Engineer: The target is a YcgN family cysteine cluster protein from the Acinetobacter calcoaceticus/baumannii complex.

Target sequence: MEIRNKFWEKYKLEDLTRDEWELLCDKCGFCCSYKEYYSDINILIYTDLACRQLNLENHQCKNYKLRFELEASCENFRDIINSTLHLYPDTCAYKLLSENKKIPYWHPLLTGSYENIVKIVREELRLNLISIDDISEDEKHLHIVKWVEYKK

Starting minibinder: NRAKTERLLQLLEYTIAYARRVLEDPGRLRAGRSPEELREALERAERVAESDPGQEEIKAAMREIQEALQ

Analyst: All structures and binding outcomes here are computed predictions rather than measurements.

Engineer: What does Y18F/K59N do to the starting binder?

Analyst: It ranks worse. In the starting binder, Y18 on helix 1 rests against target I144 and V145, and K59 on helix 3 forms a salt bridge with target E149. The mutant drops a hydroxyl and a positive charge, but has no reliably modelled placement to show which matters.

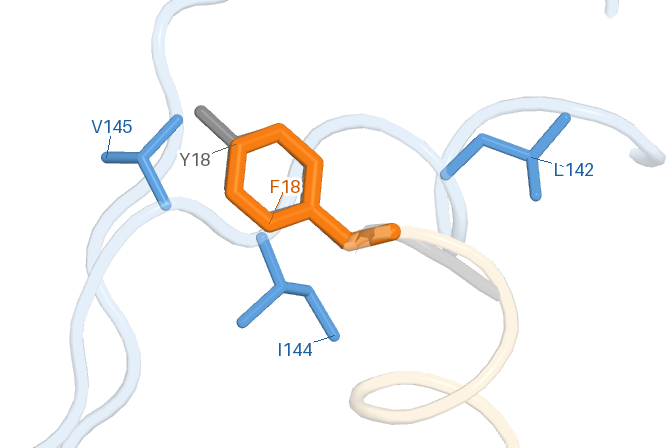
Y18F is overlaid on the earlier pose near target L142, I144 and V145, with the old side chain gray, the new orange and target residues blue. In every panel, a dashed line is a polar contact in that particular model; the text follows the consensus of the predictions, so the two can differ.

Engineer: And Y18E/A31K?

Analyst: That comes out ahead in the prediction and becomes the working design. E18 gives up the tyrosine's packing, while binder Q66 gains contact with target K146. Loop residue 31, which grazed target R126, now grazes target E123 and E124. Lysine may suit those acids, but such faint contact explains little.

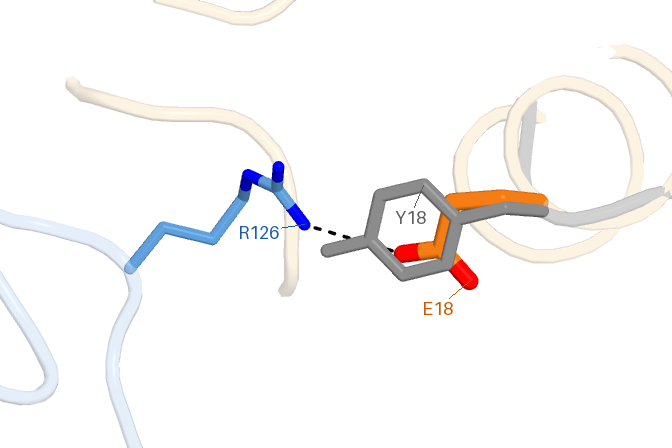
Y18E is shown with target R126, the old binder overlaid on the new pose.

Engineer: How does R33K/Q70H fare?

Analyst: It ranks worse. Loop position 33 has no lasting target contact either way. At the binder's end, H70 trades a brush with target K146 for a hydrogen bond to the target's V145 backbone. These contacts don't account for the decline.

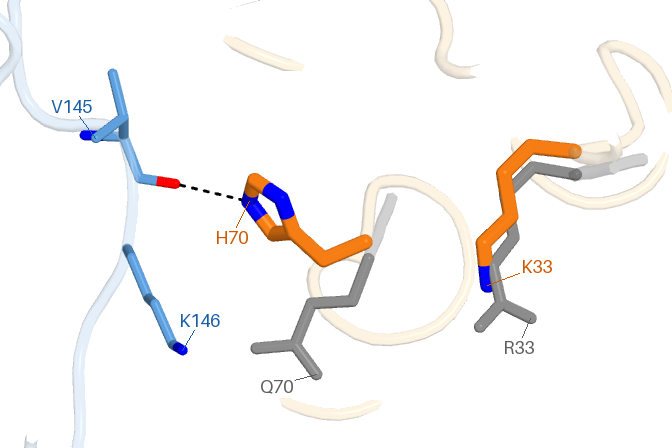
Q70H and R33K appear with target V145 and K146.

Engineer: What about K4Q/Q66Y?

Analyst: This mutant falls far behind in the prediction. On helix 1, Q4 stays against target D40 and I41 and adds a hydrogen bond to the D40 backbone. On helix 3, Y66 lies against target V145 and W147 but loses glutamine's hydrogen bond to the W147 backbone. Binder L11 also leaves target I43, and either loss could contribute.

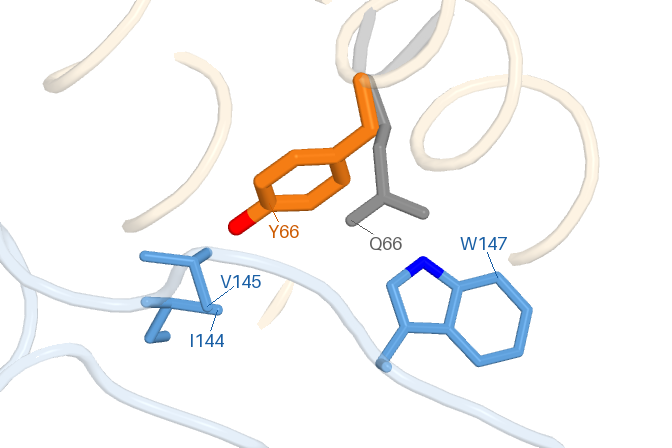
Q66Y is shown in the new pose with target I144, V145 and W147.

Engineer: And A17D/Q66Y?

Analyst: It ranks far worse too. Position 17 on helix 1, previously free of steady contact, now just reaches target H141. Y66 meets target I144 and W147, again without the backbone bond, so suspicion falls on the shared replacement.

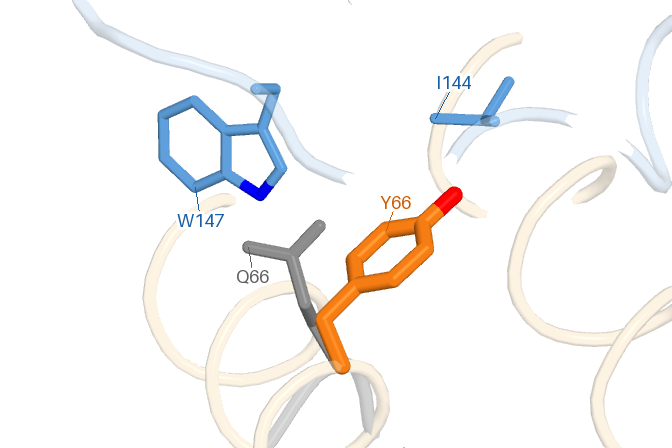
Q66Y appears in the new pose beside target I144 and W147.

Engineer: What happens with R33K/Q66Y/Q70H?

Analyst: It comes out far behind the working design, with no dependable binding pose. R33K/Q70H alone costs less, which suggests that exchanging Q66 and its backbone bond for tyrosine hurts in this setting.

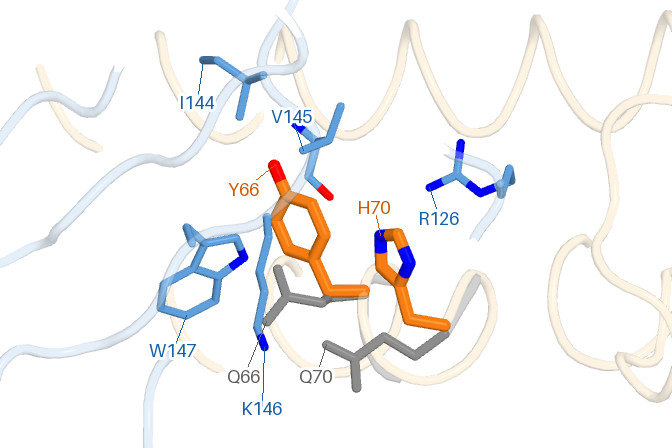
Q66Y and Q70H are overlaid on the earlier pose near target V145, K146 and W147.

Engineer: How about Y14S/Q66Y?

Analyst: That ranks worse. Serine on helix 1 still touches target H141, as Y14 does, but the binder sits differently. Y66 leaves target K146 and W147 for H143 and V145, and hydrogen-bonds to target D48. Removing the ring at 14 may help shift the pose.

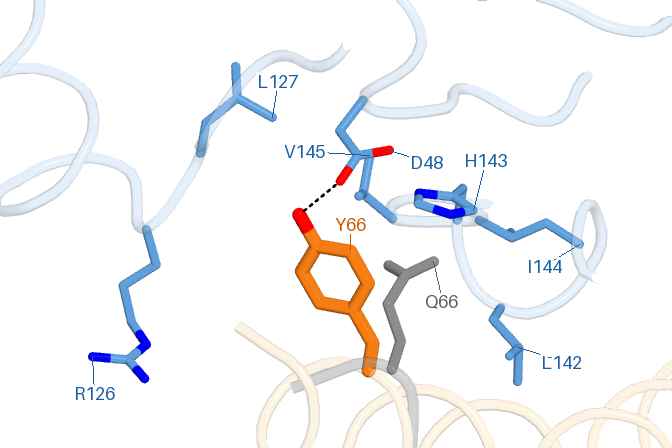
Q66Y is shown in the new pose with target D48, H143 and V145.

Engineer: And E50A/Q66Y?

Analyst: The prediction puts it far behind. Position 50 on helix 2 makes no steady target contact before or after. Y66 covers target V145, K146 and W147, but that packing apparently fails to make up for glutamine's hydrogen bond here.

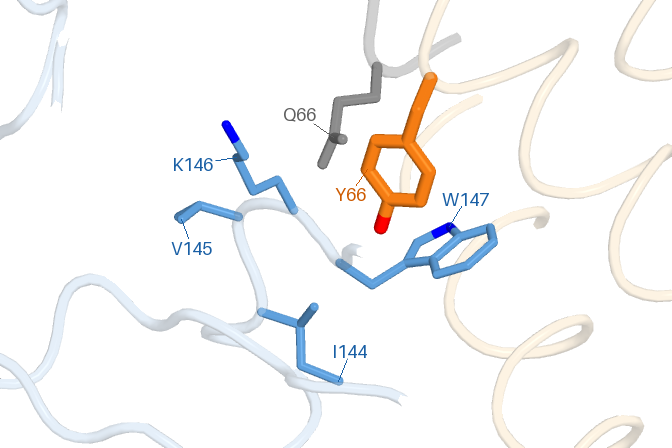
Q66Y appears with target I144, V145, K146 and W147.

Engineer: What does L8I/E18Y/Q66W give?

Analyst: A far worse ranking. On helix 1, I8 keeps leucine's contact with target I41, and the restored Y18 reaches target V145. W66 touches target V145 and K146 but loses both the packing and the hydrogen bond with target W147, a plausible cost.

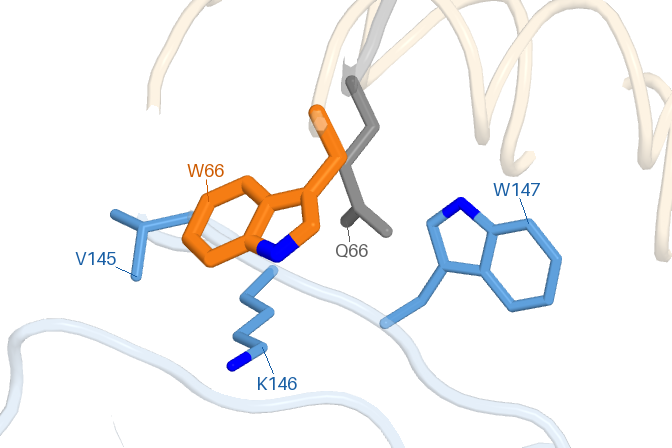
Q66W is shown beside target V145, K146 and W147.

Engineer: Where does R7Y/L8F/Q66R land?

Analyst: Far behind in the prediction. In the working design, R7 on helix 1 lies against target Y38 and I41, and L8 also meets I41. Two rings might crowd that patch while arginine disturbs the bond at 66, but the mutant's placement is too uncertain to tell.

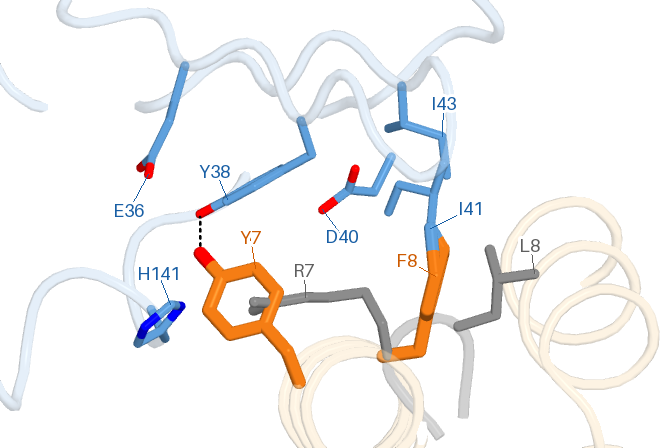
R7Y and L8F appear with target Y38, D40, I41 and I43.

Engineer: And K4R/R7L/K59D?

Analyst: It ranks far worse, and no trustworthy pose emerges. The replacements alter two residues facing target I41 and put an acid where K59 pairs with target E149. Charge repulsion is a reasonable suspect, though it isn't isolated.

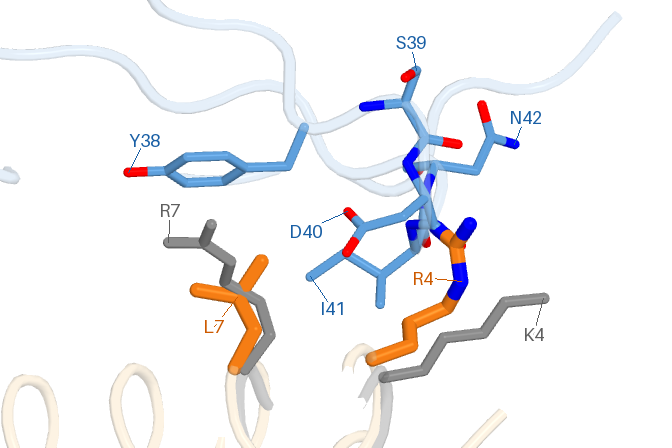
R7L and K4R are overlaid on the earlier pose near target Y38, D40 and I41.

Engineer: What about K4V/K31H?

Analyst: This one comes out behind. Valine keeps lysine's contact with target I41 but loses D40, while H31 skims target R126 instead of E123 and E124. Both replacements remove a positive charge near target acids, which may be the cost.

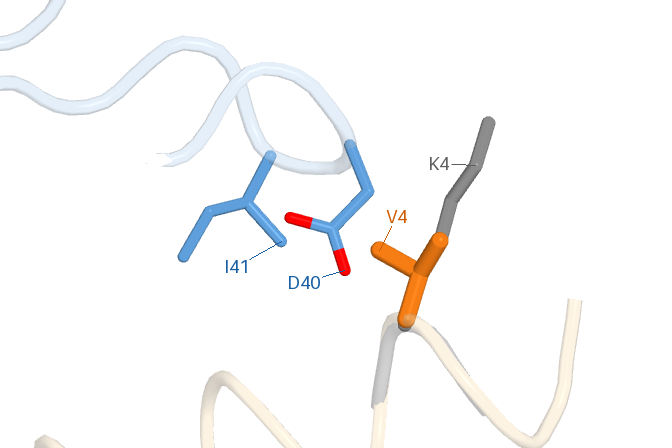
K4V is shown with target D40 and I41.

Engineer: How does R28W/K31Y/M62I rank?

Analyst: Far worse, without a credible pose. Loop residues R28 and K31 only brush the target in the working design, whereas M62 on helix 3 leans on target W147. Branched isoleucine may fit there less well than flexible methionine, or the new loop aromatics may interfere.

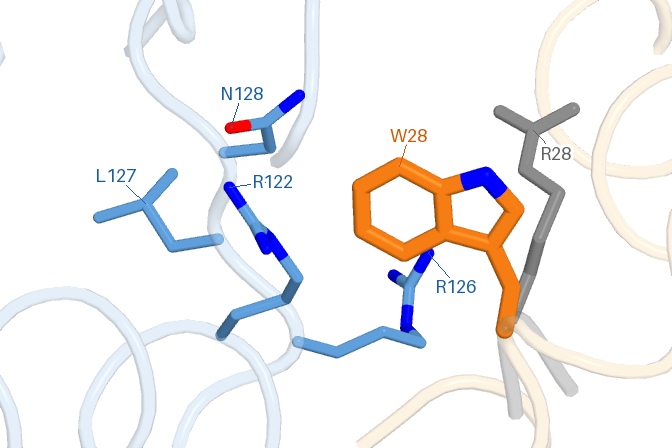
R28W appears with target R122, R126, L127 and N128.

Engineer: And L8A/Y14F/R63L?

Analyst: It ranks worse. A8 still touches target I41, and F14 keeps target H141 while adding I144. On helix 3, L63 loses arginine's salt bridge to target E149 and most of its contact with target W147. That, or the smaller side chain at 8, may outweigh the gains.

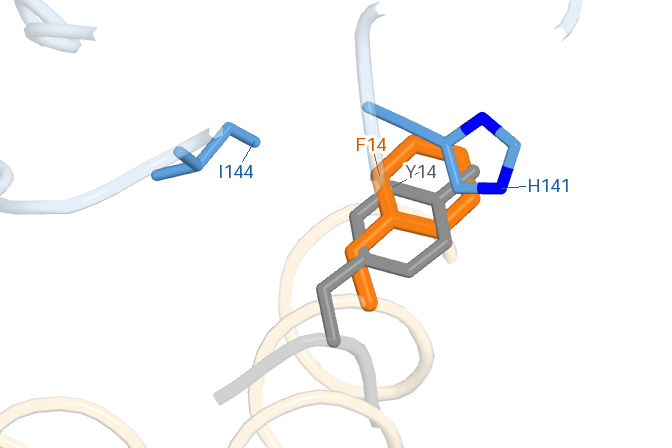
Y14F is shown beside target H141 and I144.

Engineer: What comes of K4Q/A17D/R21Y?

Analyst: It ranks better, and all three replacements enter the working design. Along helix 1, Q4 adds a hydrogen bond to the target's D40 backbone, D17 bonds to target H141 where alanine had no steady contact, and Y21 settles against target L142, which arginine only grazed. Any of these could help. The result also suggests that Q66Y drove the earlier losses involving K4Q and A17D.

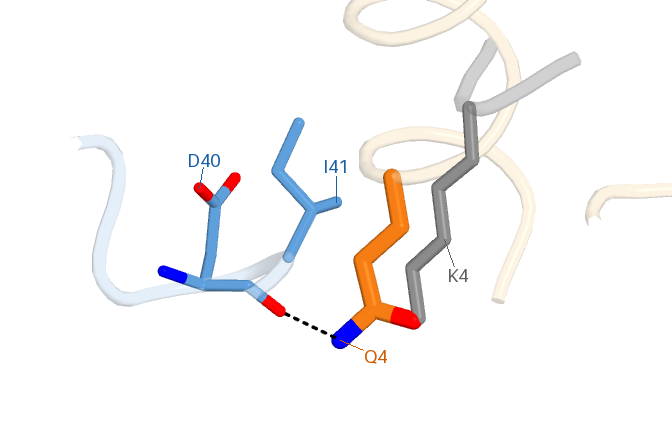
K4Q appears with target D40 and I41.

Engineer: And T15A/G27S/Q66Y?

Analyst: This mutant comes out ahead in the prediction and becomes the working design. Neither position 15 on helix 1 nor loop position 27 holds a target contact, before or after. Y66 gives up the backbone bond and rests on target I144 and W147. Elsewhere, binder Y14 gains target I144, binder E18 meets target L142, and binder R30 bonds to the target's R126 backbone, although binder R63 loses its salt bridge.

Y66 has the same partners as in A17D/Q66Y, so its contacts alone don't explain the reversal. The accompanying or inherited replacements may seat the binder in a way that accommodates the ring.

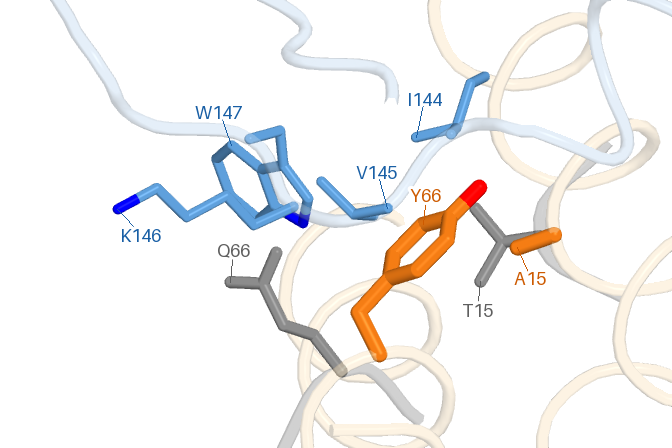
Q66Y and T15A are shown with target I144, V145, K146 and W147.

Engineer: What about D17L/E18W?

Analyst: It ranks far worse. L17 loses aspartate's hydrogen bond and packing with target H141. W18 touches target L142 as glutamate does, but binder Y21 loses that residue and binder Y14 loses target I144. The missing bond, or bulky tryptophan displacing its neighbours, could be responsible.

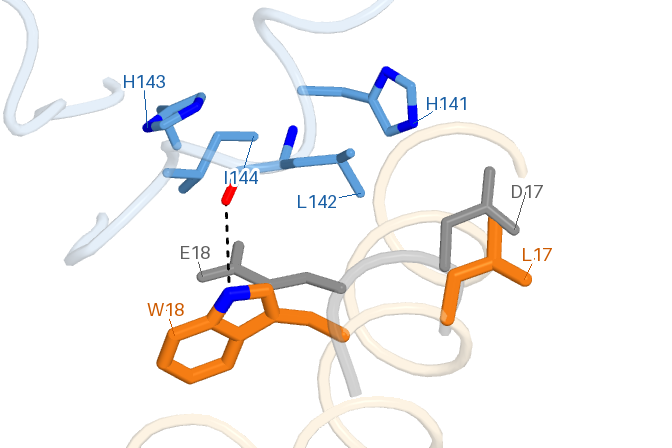
E18W and D17L appear with target H141, L142, H143 and I144.

Engineer: Which design is best overall?

Analyst: The one carrying K4Q/T15A/A17D/Y18E/R21Y/G27S/A31K/Q66Y. It ranks far better than the start, with a confidently predicted interface.

Final sequence: NRAQTERLLQLLEYAIDEARYVLEDPSRLRKGRSPEELREALERAERVAESDPGQEEIKAAMREIYEALQ

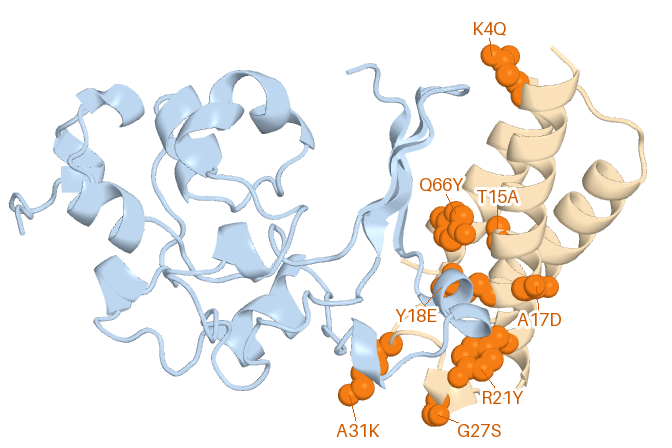
The final complex shows the target in pale blue and the binder in pale orange, with side chains that differ from the start as orange spheres.

Engineer: What does this target want from a binder?

Analyst: The predictions favor a helix 1 that mixes packing with well-placed polar groups. Binder R7, L8 and L11 cover the target's Y38, I41 and I43 patch, while Q4 and R7 engage target D40. Further along, aromatic Y14 and Y21 cover target H141, L142 and I144, and short, polar D17 bonds to H141. The binder's loop holds target R126 through hydrogen bonds from R30 and the K31 backbone, despite nearby like charges.

On helix 3, they favor long side chains at 59, 62 and 63 around target W147, with positive K59 facing target E149. Position 66 depends on context: glutamine is preferred in the earlier working design, and tyrosine comes out ahead only in the later one, alongside T15A/G27S.

Mutants that remove the positive charge at 7, 59 or 63, replace L8 or M62, or make 17 and 18 both hydrophobic all rank worse. Those changes look best avoided, though each comes with other replacements, so individual blame remains an inference.